Sequence changes in a nanobody designed against a glucose-subfamily PTS IIA component

The target is the PTS system, glucose subfamily, IIA component from Bacillota.

Target sequence: MFERFKKKEEVMKPFGTGIARSLTAVPDQVFSQKMMGDGYALELTEGTITAPVSGEVTMIFPTGHAFGITTDAGLELLIHIGIDTVELKGEGFDAVVKQGDKVKQGDVLTHVDLEFIKAQGKSLISPFIFTSGQSIVLHKEDEMVDPSTDQLLTIQK

Starting nanobody, numbered sequentially along the chain: QVQLVESGGGSAQPGGSLRLSCAVSGSIGSDLFNGWFRQAPGKQRELVARISSSGGYANYADSVKGRFTISRDNGWNTVYLQSNSLKPEDSAVYYCNVIDMMLMWDDDFNYWGQGTQVTVSS

A model of the two together, with the target as the first chain:
């Protein structure tokens, strides 16, 4: 009996621990108006940031506050930690991956000093965007989530 | 410094077509997100279409799906919006938008054109 080849729908886990928010709640119009794509945001309560999905780190901003990941299925996403955090010039970010690294879902991407970011007056709301253009339905809006949370969102094509 | 020049607006009959163009010039990176937005009188500016820097995907507002096509000519840094089967509710000022990801660390990463008017007769 031949086992059929199956295409697996990729599941997106939360990229950290915090309160899941609609993008419309992000205090920055580039994200809240979906100018870079649809997604969601986490209002972070813990500083460990993990890969929401298996794939390759295709971009790390020089300051370490944002990551591009291309998934095994070829979806492209951006994780942007906090708002206006590029202005911190890398302070408070300790990336443990580099461009070109392959990651598995749940792997640590960076450690973020949330108290430092707050002390600098920056928002901890951190967007997750499908830069490849997929839409989502967020199932856990305004709920506390962590990287083990199931059914965070559904990807629509 | 990035400059955006829109063209191709004008008047159309219902069911007609217009092709909007946005020429992008200046010191720009390779990681650009391009979009077309529109604003009718008394309404908020809304997304019409987006295209990735690679051109590998495009996203459309539900109101224009199947009628409008966004495309990009990387050799000329020009973004197009082919607007077919036009309806009176498509009447608006259309704005080209460019976001340069490599400049997101300063204030000059999010650029808008002056807009081009599209008017579809009722």
């Amino acid at each position: 009996m031949f086992e059929r080849f199956k295409k697996k729908e990729e599941v997106m886990k939360p990229f950290g621990t915090g309160i899941a928010r609609s993008l419309t709640a992000v205090p920055d119009q580039v994200f809240s108006q979906k100018m870079m794509g649809d997604g969601y945001a986490l209002e972070l309560t813990e500083g460990t940031i993990t890969a929401p999905v298996s794939g390759e780190v295709t971009m790390i901003f020089p300051t370490g506050h944002a990551f591009g990941i291309t998934t095994d299925a070829g979806l492209e996403l951006l994780i942007h930690i906090g708002i206006d955090t590029v202005e911190l010039k890398g302070e408070g970010f300790d990336a443990v991956v580099k461009q070109g690294d392959k990651v598995k879902q749940g792997d640590v991407l960076t450690h973020v000093d949330l108290e430092f970011i707050k002390a600098q007056g920056k928002s901890l709301i951190s967007p997750f965007i499908f830069t490849s253009g997929q839409s989502i339905v967020l199932h856990k809006e305004d709920e506390m989530v962590d990287p083990s949370t199931d059914q965070l969102l559904t990807i629509q094509k | 410094q990035v400059q955006l020049v829109e063209s191709g607006g004008g008047s159309a009959q219902p069911g007609g077509s217009l092709r909007l163009s946005c020429a992008v010039s200046g010191s720009i990176g390779s990681d650009l997100f391009n979009g077309w937005f529109r604003q009718a009188p008394g309404k908020q500016r809304e997304l019409v279409a987006r295209i990735s820097s690679s051109g590998g995907y495009a996203n459309y507002a539900d109101s224009v799906k199947g009628r409008f096509t966004i495309s990009r000519d990387n050799g000329w840094n020009t973004v197009y919006l082919q607007s077919n089967s036009l309806k009176p509710e498509d009447s608006a000022v259309y704005y080209c938008n460019v976001i340069d990801m490599m400049l997101m660390w300063d204030d000059d990463f999010n650029y808008w054109g002056q807009g081009t008017q599209v008017t579809v007769s009722s």

All structures and effects described here are computed, and none has been confirmed by experiment.

1. The first trial makes the change F33Y in CDR1, where the binder's phenylalanine rests against target M36 and T131. Predicted affinity decreases, so the starting sequence remains the working design. The variant cannot be placed reliably on the target, perhaps because a hydroxyl is costly to bury here.

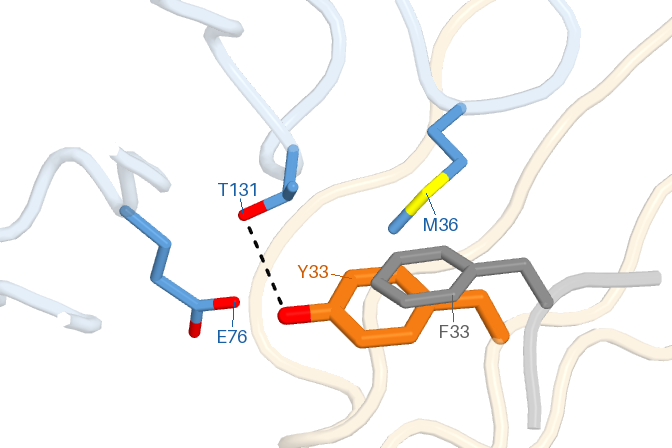
F33Y near target M36, E76 and T131, with the old side chain gray, the new one orange and target residues blue. In every panel, a dashed line is a polar contact in that particular model; the text counts only contacts that most of the models share.

2. Y57R replaces a CDR2 tyrosine that lies against target S132. Predicted affinity increases greatly, and the change is kept. R57 reaches target G133 and Q134, while binder R50 and W105 gain contacts with target G37 and P62, respectively. A long, flexible side chain may follow this polar loop better than a ring.

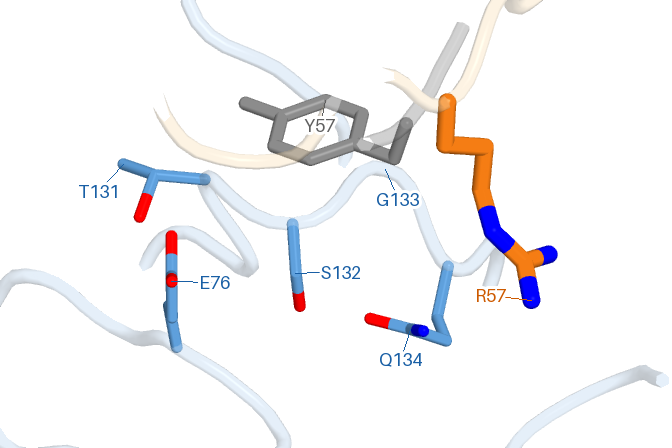
Y57R beside target S132, G133 and Q134.

3. S52Y enlarges a CDR2 serine that only grazes target T131. The change is predicted to be highly damaging and is dropped. Y52 meets target G37, S132 and G133, but binder R50 loses target M36 and G37. With its present neighbours, the ring probably crowds existing contacts.

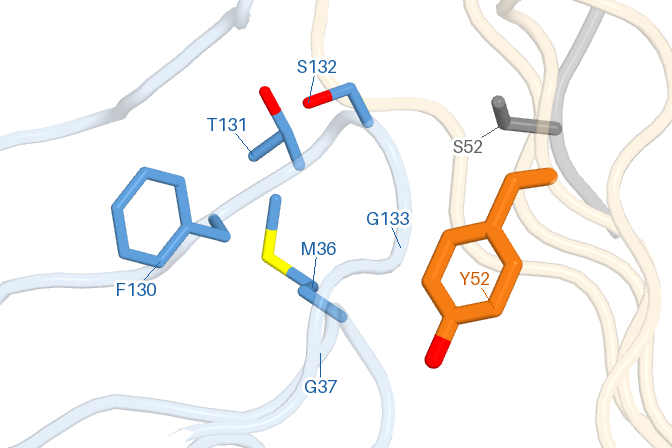
S52Y with target M36, G37, S132 and G133.

4. S52Y, at the serine near target T131, is paired with W105D in CDR3, where tryptophan covers target F61 and P62. The pair is predicted to be strongly deleterious and is not retained. Y52 contacts target G37 and T131 through G133, and D105 touches target F61 and V86 while hydrogen-bonding to T63. Binder R50 gains a hydrogen bond to the target M35 backbone but again loses M36 and G37, and binder M104 leaves target F31. The lost packing may outweigh the added bonds.

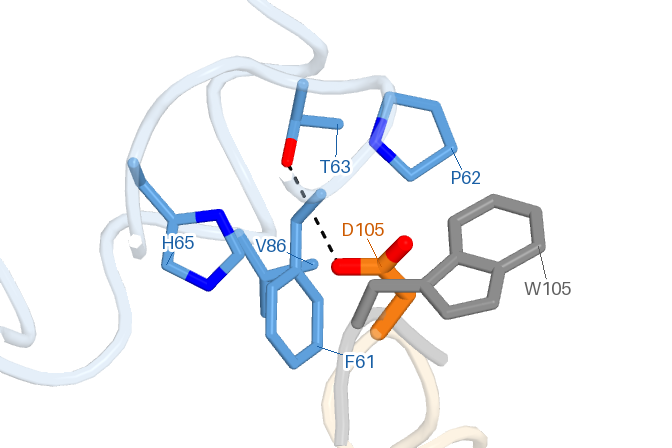
W105D among target F61, P62, T63 and V86.

5. This trial combines R50G, S54T and I99W. In CDR2, R50 lies against target M36 and G37 and S54 hydrogen-bonds to target E76; in CDR3, I99 contacts target M35 and M36. Predicted affinity decreases sharply, and the working design stands. No dependable complex emerges, although removing one side chain and enlarging another could spoil the fit around the methionines.

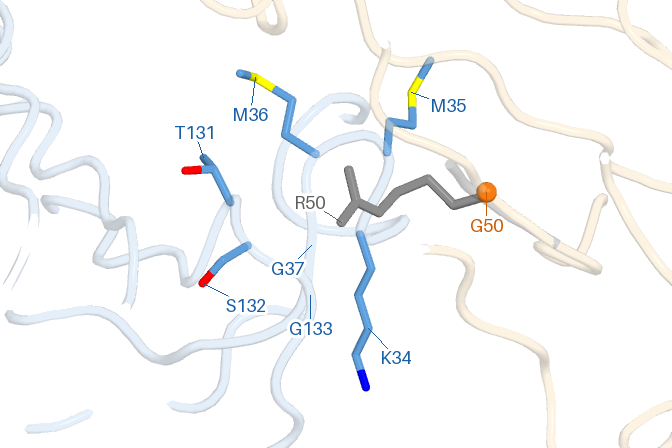
R50G overlaid on the earlier design's pose, near target M35, M36 and G37.

6. M102L alters a CDR3 methionine in marginal contact with target M59. It is predicted to be harmful, so methionine stays. L102 sits more fully against target M59, while binder R50 loses target G37. These small shifts do not clearly explain the result.

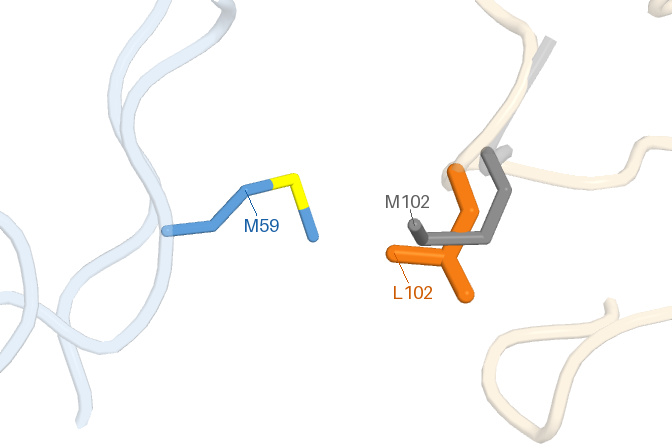
M102L beside target M59.

7. S54R and N110L replace the serine bonded to target E76 and a CDR3 asparagine that skims target V30 and M35. Together they are predicted to be beneficial, and both enter the working design. R54 forms a salt bridge with target E76, and L110 settles against target M35. Binder R57 gains a backbone-to-backbone hydrogen bond with target S132, while binder M104 loses target F31. Charge pairing and nonpolar burial may both contribute.

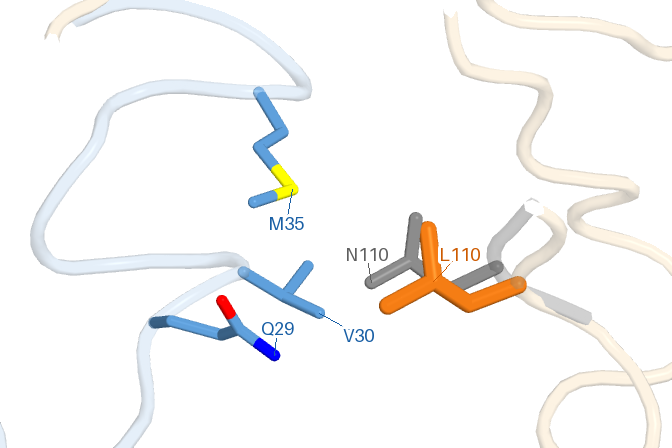
N110L near target Q29, V30 and M35.

8. F33V, S52Y and W105D are made together. Beforehand, F33 contacts target M36 and T131, S52 brushes T131, and W105 rests on target P62. The combination is predicted to be advantageous and is carried forward. V33 only grazes target M35, whereas Y52 hydrogen-bonds to the target M36 backbone and lies against T131 and G133. D105 hydrogen-bonds to target H65 and H80 and touches V86. Binder R45 gains a bond to target Q33, and binder R50 trades packing against target M36 for a bond to the K34 backbone. Comparison with trial 4 suggests that valine makes room for Y52, although positions 54 and 110 also differ.

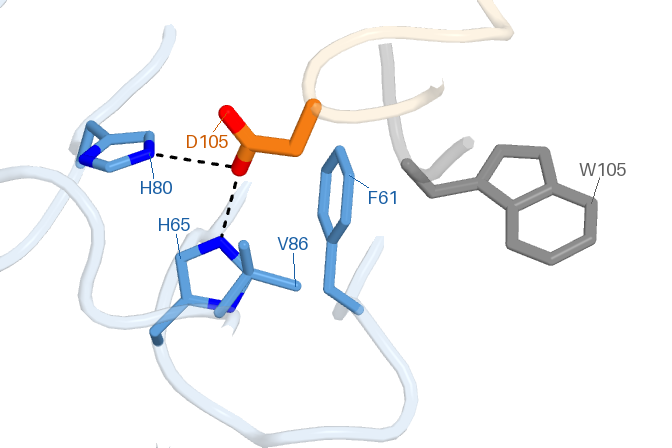
W105D near target H65, H80 and V86, with the old binder overlaid on the new pose.

9. N97R and L110I change two CDR3 residues at target M35, which the asparagine touches lightly and the leucine more fully. The pair is predicted to be very harmful and is discarded. Without a reliable model the cause is uncertain, but a bulky charge or altered branching may fit poorly beside the methionine.

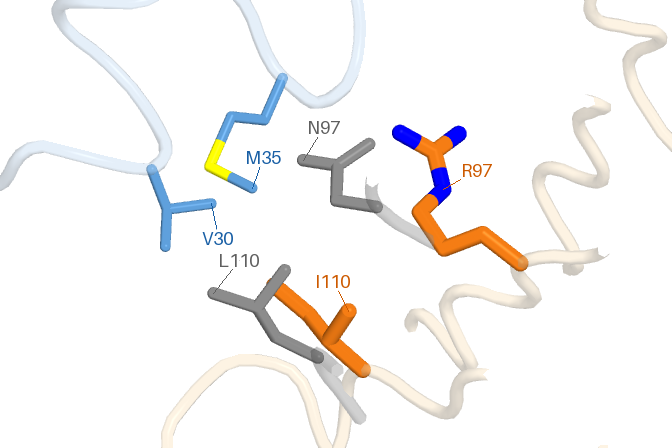
L110I and N97R near target V30 and M35.

10. Y52W and R57E replace residues that hydrogen-bond to the backbones of target M36 and S132, respectively, and both touch G133. Predicted affinity decreases greatly, and neither is kept. W52 contacts target E76 and T131 without the M36 bond, while E57 bonds to target S132 through its own backbone. Binder R54 loses its salt bridge to target E76. The larger ring may intrude on that pair, and the added negative charge may be unwelcome nearby.

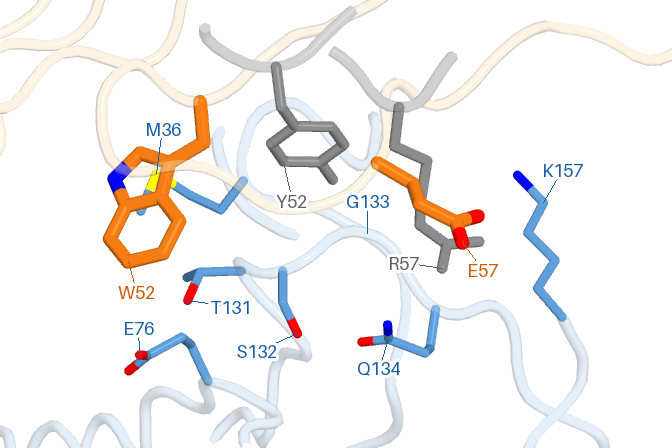
Y52W and R57E with target M36, E76, T131 and S132.

11. Y52S removes the ring bonded to the target M36 backbone, and I99N replaces the isoleucine against target M35 and M36. The combination is predicted to be severely damaging and is set aside. No binding arrangement is modelled with confidence, plausibly because both changes strip nonpolar surface from around the methionine loop.

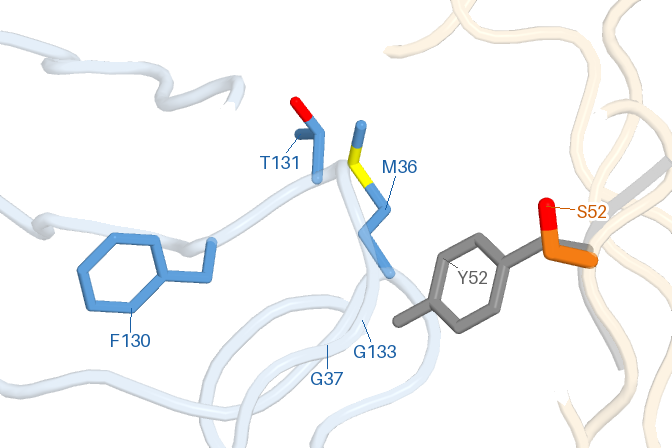
Y52S overlaid on the earlier design's pose, near target M36, T131 and G133.

12. M101I and D105E alter CDR3, where M101 contacts target M36 and T131, and D105 bonds to target H65 and H80. The pair is predicted to be tolerated, with no clear gain, and the working design is unchanged. I101 retains only target T131, while E105 keeps both histidine bonds and adds contact with target F61. The histidines appear to accept either carboxylate, though opposing effects could be cancelling.

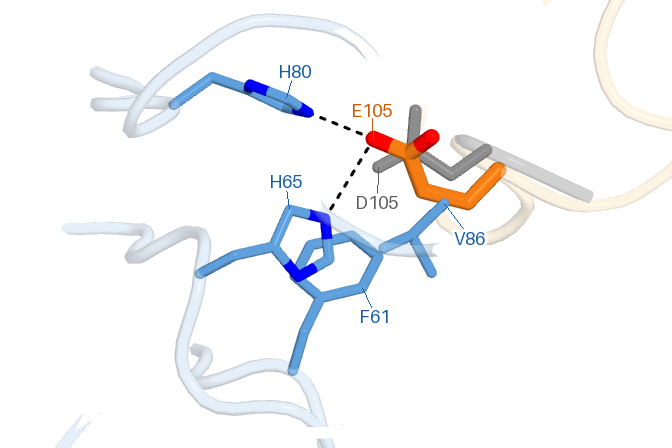
D105E among target F61, H65, H80 and V86.

13. This trial joins R50K, R57P and F109Y. The arginines bond to the backbones of target K34 and S132, respectively, and F109 in CDR3 lies against target V30. A large decrease in predicted affinity follows, and all three are dropped. The contacts cannot be modelled reliably. Lysine and proline may fail to reproduce arginine's hydrogen bonds, and a hydroxyl may not suit target V30.

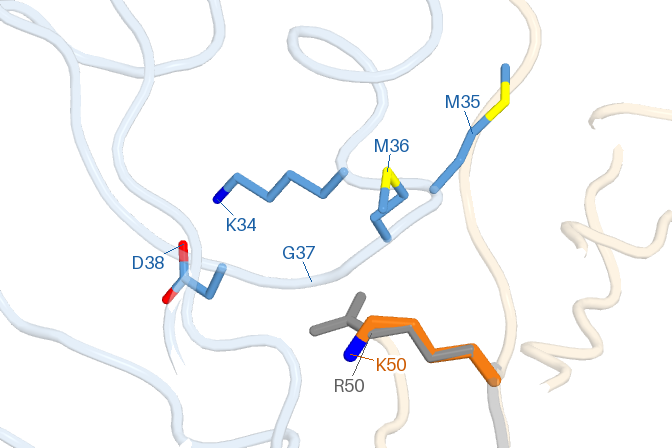
R50K overlaid on the earlier design's pose, near target K34, G37 and D38.

14. D106E lengthens a CDR3 aspartate that has no consistent partner on the target. The change is predicted to be neutral and is not adopted. E106 likewise makes no lasting contact, which probably explains the indifference.

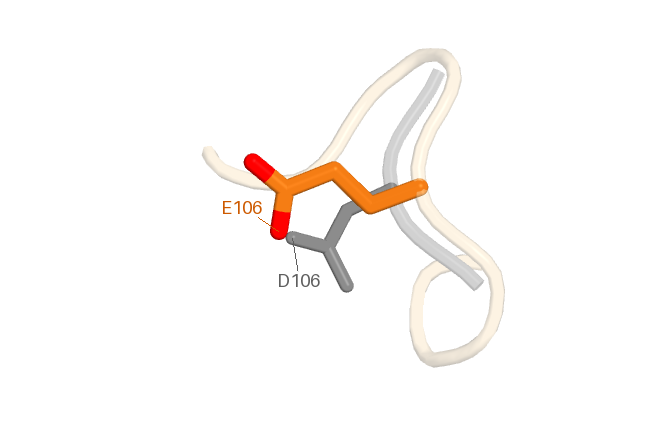
D106E, with no target residue close enough to draw.

15. V33F, Y52Q and F109W replace the valine near target M35, the tyrosine bonded to target M36 and the phenylalanine on target V30. The set is predicted to be deleterious and is rejected. F33 regains target M36 and T131, and W109 spans target V30, F31 and M36, but Q52 makes only glancing contacts. Binder R45 and R50 lose their bonds to target Q33 and K34. Extra aromatic packing apparently does not repay the missing hydrogen bonds.

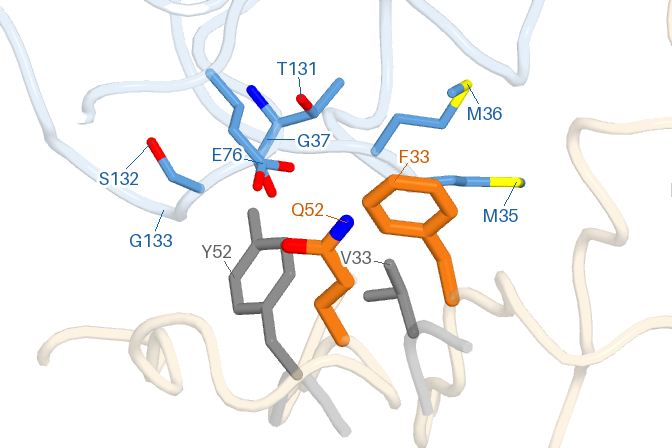
Y52Q and V33F with target M35, M36, E76 and T131.

16. Y52H alone replaces the tyrosine that links the target M36 backbone with T131 and G133. Predicted affinity decreases, and tyrosine is retained. H52 still contacts target T131 and G133 but bonds to the backbone of T131 instead of M36. Binder R57 loses its bond to target S132, while binder N59 gains one to target S135. Histidine may be too short to bridge the two loops.

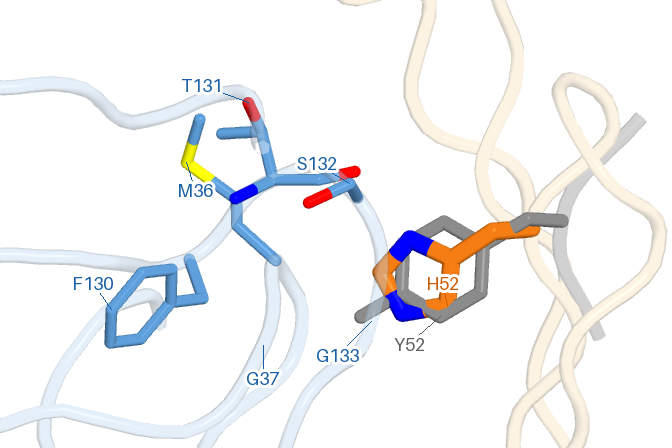
Y52H near target M36, T131, S132 and G133.

The best design overall comes from trial 8 and carries F33V, S52Y, S54R, Y57R, W105D and N110L. Its interface is modelled with confidence, and its predicted affinity is far above that of the start.

Final sequence: QVQLVESGGGSAQPGGSLRLSCAVSGSIGSDLVNGWFRQAPGKQRELVARIYSRGGRANYADSVKGRFTISRDNGWNTVYLQSNSLKPEDSAVYYCNVIDMMLMDDDDFLYWGQGTQVTVSS

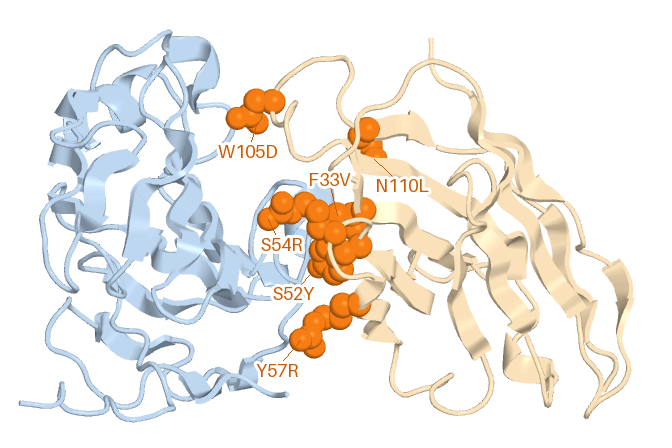
The final complex, with the target pale blue, the binder pale orange and side chains that differ from the start as orange spheres.

The predictions favor a binder that surrounds target M35 and M36 with nonpolar side chains, here F37, I99, M101, M104, L110 and W112, with F109 covering target V30. Around this core they favor hydrogen-bond donors that reach the target's backbone: arginine at binder positions 50 and 57, and tyrosine at 52, which is favored only in the company of a small valine at 33. They also support arginine at 54 opposite target E76, and aspartate or glutamate at 105 opposite target H65 and H80, although neither position is tested alone. They disfavor tyrosine at 33, aromatic rings at both 33 and 52, histidine at 52 and leucine at 102. Combinations that replace R50 or R57, make position 99 bulky or polar, or put arginine at 97 beside target M35 are also predicted to be damaging.